Side-chain swaps in a minibinder against a Pseudidiomarina Fe-S metabolism protein

The surface this binder covered was mostly helical, with nonpolar side chains lying among glutamines and an acidic loop off to one side. It belongs to an Fe-S metabolism associated domain-containing protein from Pseudidiomarina, and the sequence may represent just one domain.

Target sequence: MGGREQRMRFLVQQAATLPTFSAVERDMAQEVFGCEARVWLLLNLRPDDTAEDSIEVRFDSESRVVKGLLALIQQAVDGASAQQVADYDLDAHLAALGLTDFVSSSRRNGLRAAVTLLKESAARPG

The starting binder had 64 residues: MASRRRRRRRRRRRRLRRMARFMRIFRILRELPGDPDVEQAIRFLARLFPGFEEEIEFFARFLA

Modelled complex:
Amino acid sequence: MGGREQRMRFLVQQAATLPTFSAVERDMAQEVFGCEARVWLLLNLRPDDTAEDSIEVRFDSESRVVKGLLALIQQAVDGASAQQVADYDLDAHLAALGLTDFVSSSRRNGLRAAVTLLKESAARPG
Amino acid sequence: MASRRRRRRRRRRRRLRRMARFMRIFRILRELPGDPDVEQAIRFLARLFPGFEEEIEFFARFLA
Repeated sequence: MGGREQRMRFLVQQAATLPTFSAVERDMAQEVFGCEARVWLLLNLRPDDTAEDSIEVRFDSESRVVKGLLALIQQAVDGASAQQVADYDLDAHLAALGLTDFVSSSRRNGLRAAVTLLKESAARPG
Repeated sequence: MASRRRRRRRRRRRRLRRMARFMRIFRILRELPGDPDVEQAIRFLARLFPGFEEEIEFFARFLA
């Protein structure tokens, strides 16, 4: 089981968990370049007195399917430390979800660009 | 007021938040239609959640 229609429905459901960014949030957000659909990242640090600072991660996109995939990434990394974000493995995550062959190569490249920006932002916040 | 007591509360809260994140990811892996790749799920979770080895071992039995 787990056909293409079921996976698509699941991704649409995940996209619904992400609020659309307001105009103010989009002005503050970083846009991911190299994606067919527009993708935005908001990243903030919550300071801690150890190296385990918590990172707030929020994504948005104009594409519902891409937004669903970004919701899964967000769920994995929101509230994580910078080291955990650095260690996040997109290909392993998609494989664990059974989505490797479901996601087109162009969408996967866009997701890699988003994850690259996420990792760069987590390493050099501000 | 005591920095040790405040530090202990922060550590407990961080562990609870990490556990909540772990359980959220696990629930999705378990409820996704289709057969998850359990070996890849274990690798992914182990990398993202260092120190959760016992939790990963316990919960992986429910993915397969």

All structures and outcomes here were computed, so statements about binding are predictions with no affinity measurements behind them. A script chose the swaps, all in the binder, and each mutant was built from and compared with the incumbent, the leading design at that point.

Mutant 1. R14D reversed a charge in the binder's first helix, where Arg14 formed a salt bridge with target Glu52. The predicted effect was neutral, and the starting design stayed. Asp14 made no lasting contact with the target, so that salt bridge was apparently dispensable.

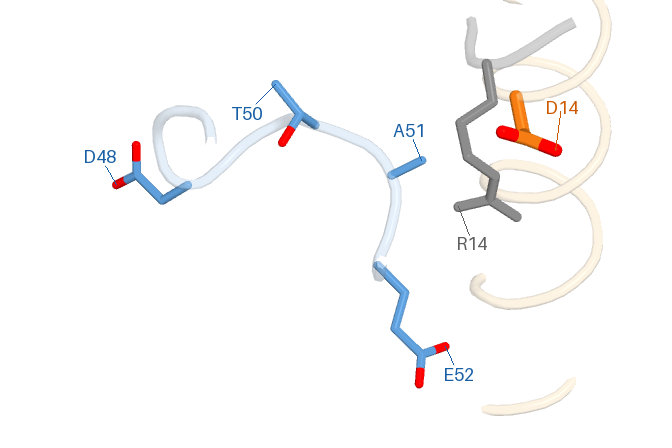
R14D near target Asp48, Thr50, Ala51 and Glu52, with the old side chain gray, the new one orange and target residues blue. The close-ups each come from a single predicted structure, whose polar contacts are dashed; the description keeps to bonds found in a majority of the models.

Mutant 2. R24M and Q40R came together. Binder Arg24 lay against target Gln75 and hydrogen-bonded to its backbone, while Gln40, in the second helix, touched target Ala95. The pair had a negative predicted effect and was dropped. The binder could no longer be placed reliably. Methionine cannot donate arginine's hydrogen bond, but either swap could have been responsible.

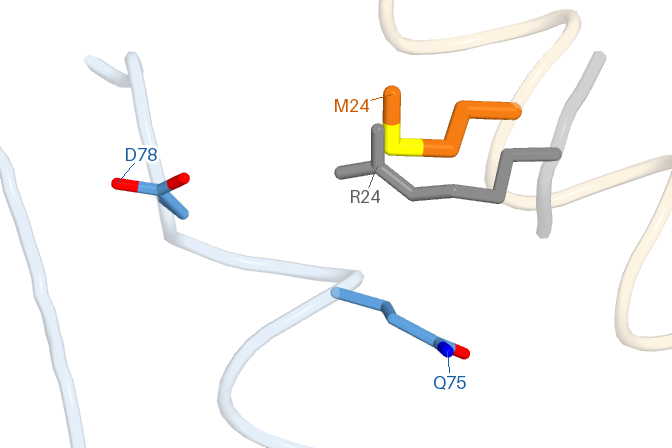
R24M beside target Gln75 and Asp78.

Mutant 3. F44H changed a second-helix phenylalanine that rested against target Tyr88, Ala92 and His93. The predicted effect was negative, with no dependable binding arrangement to inspect. Histidine is aromatic too, but smaller and more polar, which probably suited this patch poorly.

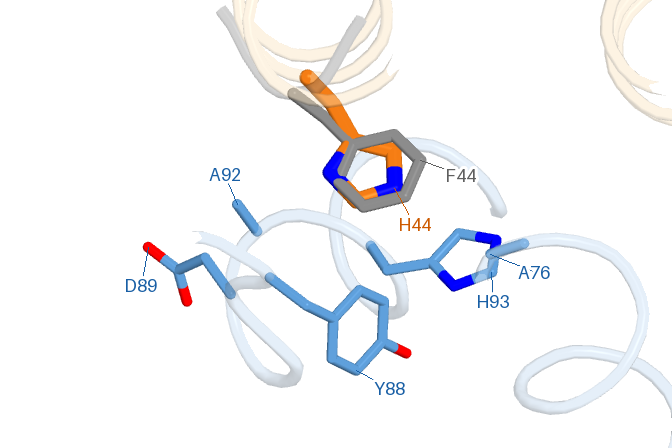
F44H with target Ala76, Tyr88, Asp89, Ala92 and His93.

Mutant 4. L32M altered the loop after the first helix, where binder Leu32 touched target Phe10 and Leu97. The predicted effect was strongly positive, and this became the incumbent. Met32 kept those partners and also reached target Arg7 and Leu99, while neighboring binder Glu31 gained contact with Phe10. The longer, unbranched side chain likely fitted further into this largely hydrophobic site.

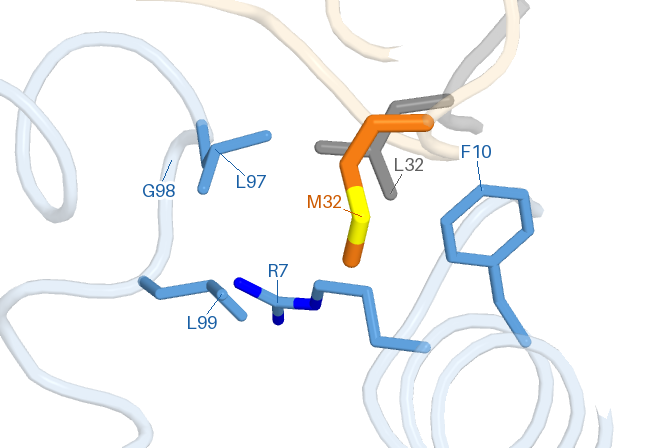
L32M among target Arg7, Phe10, Leu97, Gly98 and Leu99.

Mutant 5. F44L was paired with R47K. Binder Phe44 sat against target Tyr88, Ala92 and His93, and Arg47 touched target Asp87 and hydrogen-bonded to its backbone. Together they had a negative predicted effect, so neither was kept. Leu44 lost Ala92, and Lys47 traded Asp87 for a salt bridge with target Asp89. Reduced packing may have outweighed the new charge pair, though this mutant could not separate the swaps.

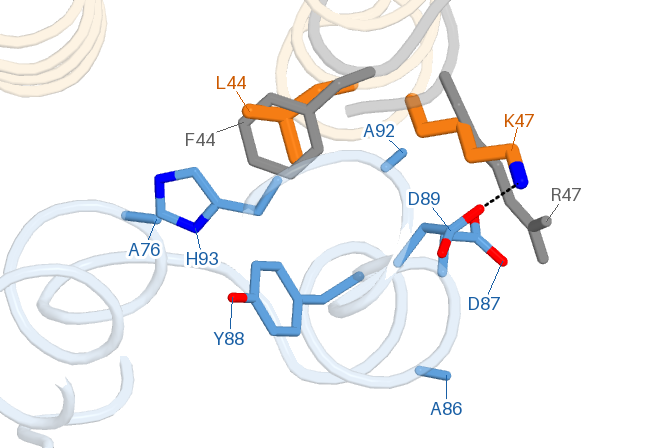
F44L and R47K near target Ala76, Asp87, Tyr88, Asp89, Ala92 and His93.

Mutant 6. I25V and I28L both fell in the first helix, where Ile25 touched target Ala76 and Ile28 touched target Phe10 and Gln75. The predicted effect was positive, and both joined Met32 in the incumbent. Val25 still met Ala76, Leu28 exchanged Phe10 for target Leu72, and binder Arg18 gained a salt bridge with target Asp53. The reshaped hydrophobic face may have seated the helix better, but neither swap was tested alone.

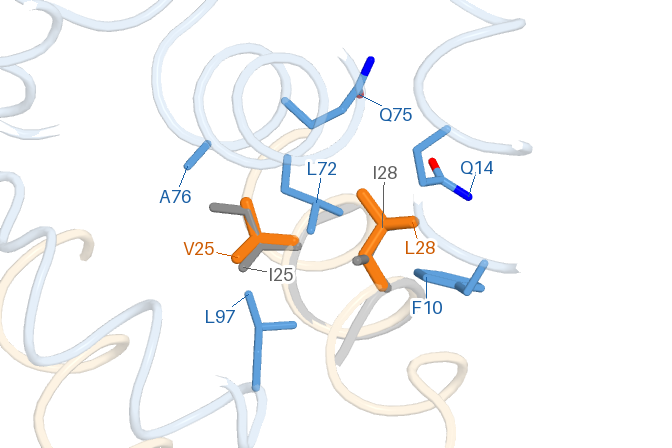
I25V and I28L with target Phe10, Gln14, Leu72, Gln75, Ala76 and Leu97.

Mutant 7. M19K and F52Q replaced binder Met19, in the first helix, and Phe52, in the loop after the second. Neither had a persistent target partner. The predicted effect came out negative, and the incumbent stood. The new residues also stayed clear of the target, while binder Arg10 lost its contacts with target Asp49 and Thr50. Any influence was presumably indirect.

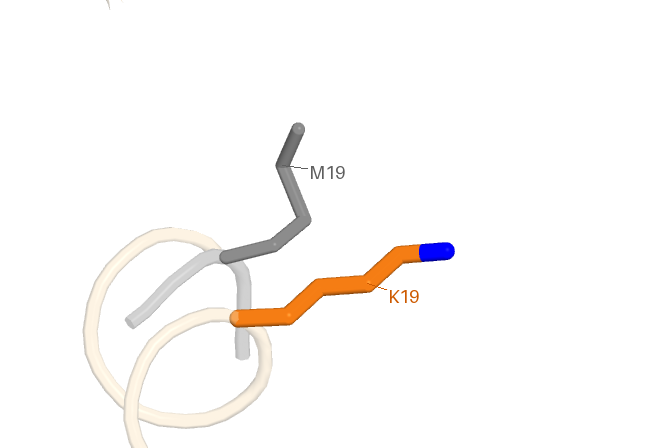
M19K, with no target residue close enough to draw.

Mutant 8. P33L replaced the loop proline beside Met32, which nestled against target Gln6, Arg7 and Phe10. A large negative effect was predicted, and proline stayed. Leu33 only grazed target Ala96, and distant salt bridges from binder Arg17 and Arg18 disappeared. Proline restricts the backbone, so it probably held the loop in shape as well as supplying contacts.

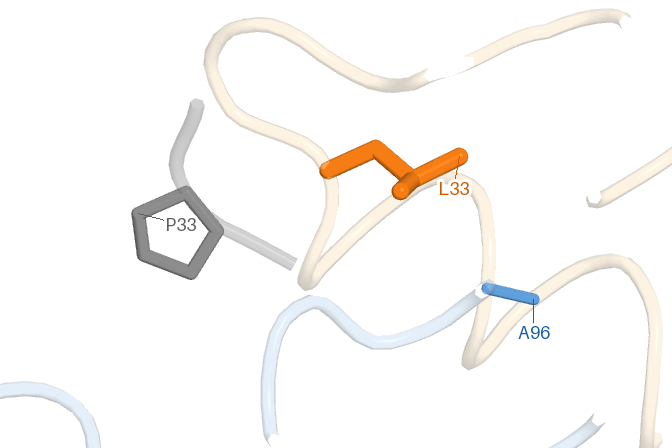
P33L near target Ala96, with the old binder laid onto the new pose.

Mutant 9. R21K came with L28I, a return to isoleucine. Binder Arg21 formed a salt bridge with target Asp53, hydrogen-bonded to Gln84 and the Gly79 backbone, and lay along Gly79 and Ala80. Leu28 touched target Leu72 and Gln75. The predicted effect was negative, and both were discarded. Lys21 bonded instead to the backbone of target Gln75 and Asp78, and Ile28 touched only Phe10. Lysine's amine probably could not reproduce arginine's spread of hydrogen bonds, although the reversion may also have contributed.

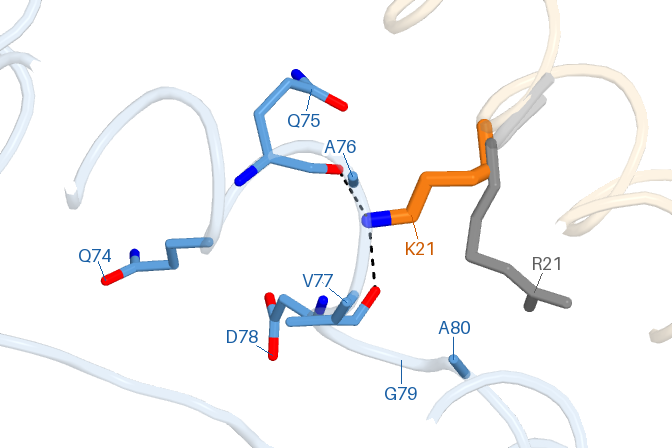
R21K beside the target stretch from Gln74 to Ala80.

Mutant 10. M23R changed a first-helix methionine with no regular target contact, and F44L again replaced the ring lying against target Tyr88, Ala92 and His93. This combination had a strongly negative predicted effect. Arg23 found no partner, and Leu44 again missed Ala92. Those contacts did not explain the size of the drop.

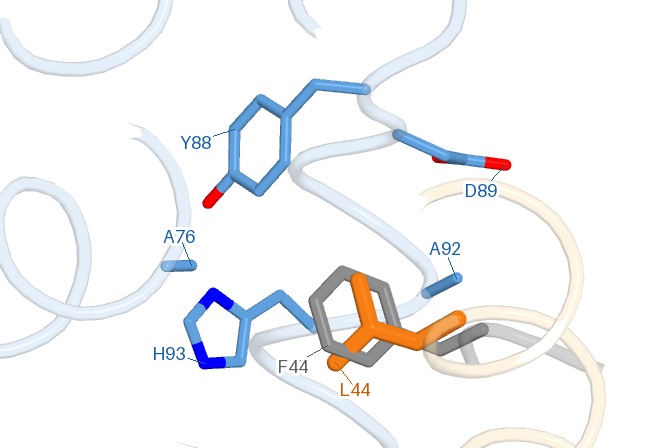
F44L with target Ala76, Tyr88, Asp89, Ala92 and His93.

Mutant 11. L48I was combined with F58E. Binder Leu48, in the second helix, touched target Ala76 and Gln84 and made a backbone hydrogen bond to the latter. Phe58, in the third helix, had no stable target contact. The predicted effect was negative, leaving the incumbent in place. Ile48 kept Ala76 but traded Gln84 for Tyr88, and Glu58 engaged nothing on the target. Either the altered branching or a charge disturbing the binder's fold could have been the cause.

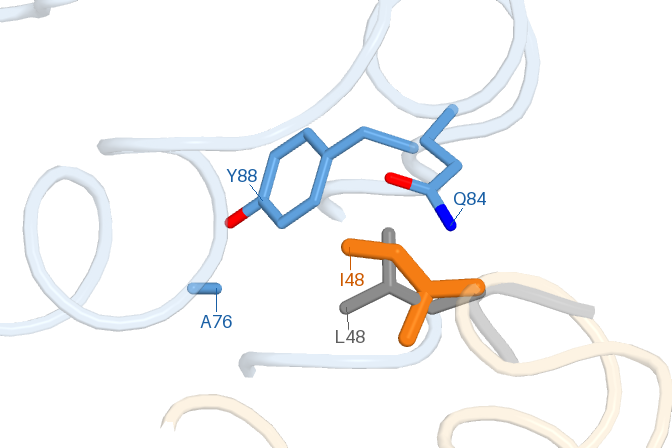
L48I near target Ala76, Gln84 and Tyr88.

Mutant 12. G34L and Q40T changed a loop glycine that brushed target Met1 and Gly2, and the glutamine touching target Ala95. Their joint predicted effect was negative. Leu34 reached target Gly3 and Arg7, and Thr40 added Ala92, but binder Leu28 lost Leu72 and Glu31 lost Phe10. The local gains may have come at the price of displacing existing packing.

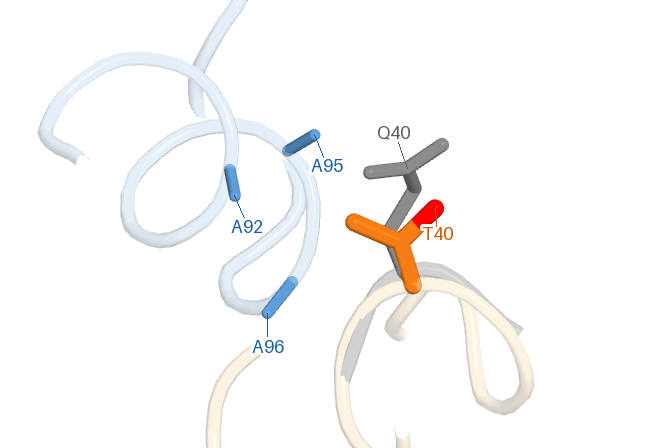
Q40T beside target Ala92, Ala95 and Ala96.

Mutant 13. R21H and F44M replaced the arginine linking target Asp53, Gly79, Ala80 and Gln84, and the phenylalanine against target Tyr88, Ala92 and His93. The predicted effect was negative and large. His21 retained only Ala80 and added a hydrogen bond to the target's Ala76 backbone, while Met44 lost Tyr88. Both sites lost partners, so the cost may have been shared.

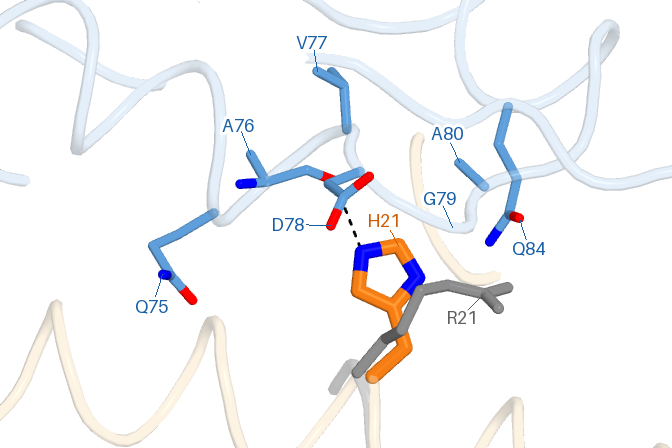
R21H beside target Gln75 through Ala80, and Gln84.

Mutant 14. F52Q was tried alone, at the binder loop position that had no lasting target contact. Its predicted effect was negative. Gln52 made no such contact either, yet binder Arg18 lost its hold on target Asp53. Phe52 may have supported the binder's own structure, and its loss could account for mutant 7 without any contribution from M19K.

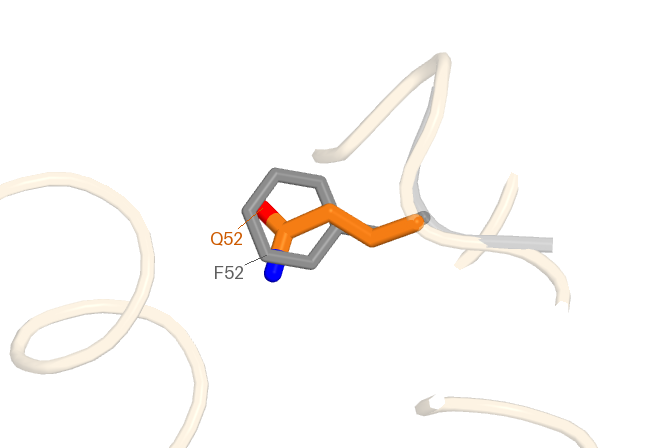
F52Q, with no target residue within drawing range.

Mutant 15. F44L on its own removed the ring facing target Tyr88, Ala92 and His93. A negative effect was predicted. Leu44 once more lacked Ala92, and binder Arg18 lost its salt bridges to target Glu52 and Asp53. Leucine seemed too small to replace the ring. The drop was milder than in mutant 10, suggesting that M23R had added a cost there.

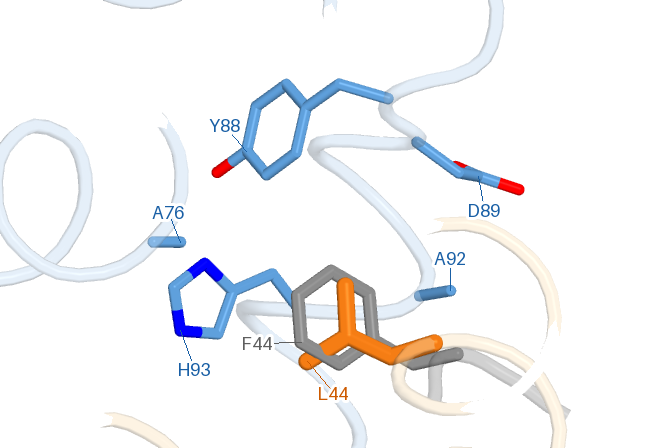
F44L among target Ala76, Tyr88, Asp89, Ala92 and His93.

Mutant 16. R13Q and D37N each removed a charge. Binder Arg13 formed a salt bridge with target Asp49, and loop residue Asp37 skimmed target Ala95 and Ala96. The predicted effect was neutral, so the incumbent remained. Gln13 lost the bridge, and Asn37 kept the same faint contacts. As in mutant 1, a peripheral charge pair appeared expendable.

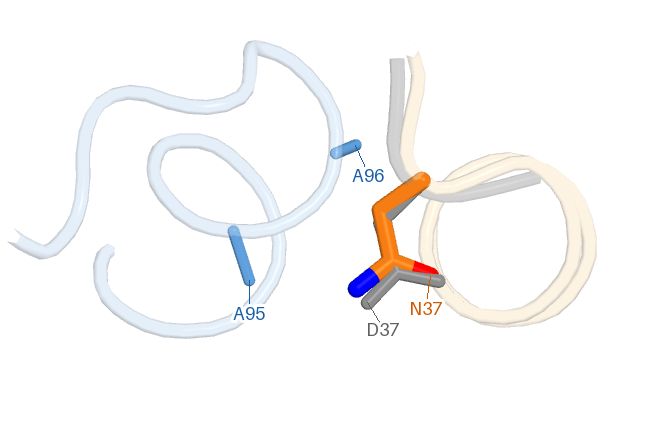
D37N near target Ala95 and Ala96.

Mutant 17. A46K changed a second-helix alanine with no consistent target partner. This too had a neutral predicted effect and was not carried forward. Lys46 did not engage the target and probably pointed into solvent.

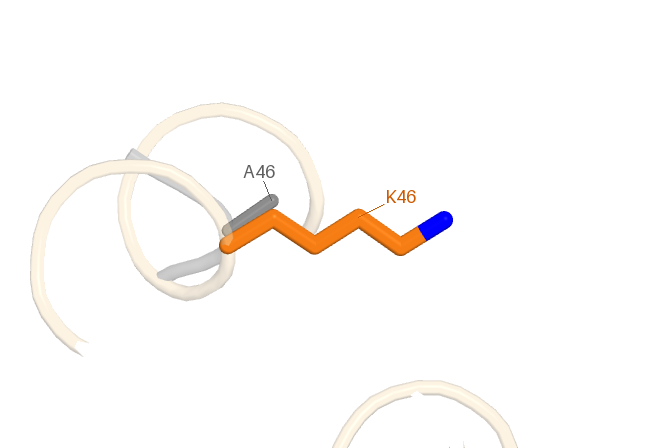
A46K, with no target residue near enough to show.

The best design overall was mutant 6, carrying I25V, I28L and L32M. Its predicted gain over the start was large, and its interface was modelled with confidence.

Final sequence: MASRRRRRRRRRRRRLRRMARFMRVFRLLREMPGDPDVEQAIRFLARLFPGFEEEIEFFARFLA

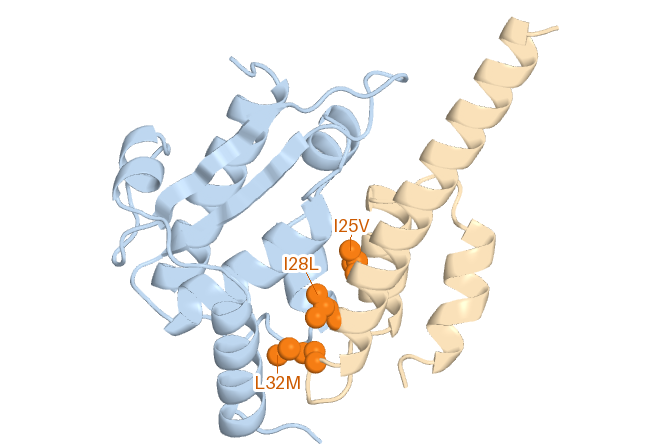
The final complex, with the target pale blue, the binder pale orange and side chains that differ from the start as orange spheres.

For this target, the predictions favored a long, flexible hydrophobic side chain at binder position 32, with methionine reaching target Arg7, Phe10, Leu97 and Leu99, and a proline next to it at 33. They favored binder Phe44's large nonpolar ring against target Tyr88, Ala92 and His93, and Val25 with Leu28 facing target Ala76, Leu72 and Gln75. On evidence from paired swaps only, they also supported keeping binder Arg21 and Arg24 for hydrogen bonds to the target's backbone, and Leu48 against target Gln84.

Binder arginines lined the target's acidic loop, where the salt bridges from 13 and 14 each looked optional, while those from Arg18 often vanished in poorer mutants. The swaps to avoid, by these predictions, were leucine at 33, smaller or more polar residues at 44, and glutamine in place of Phe52, even though that residue lay outside the interface.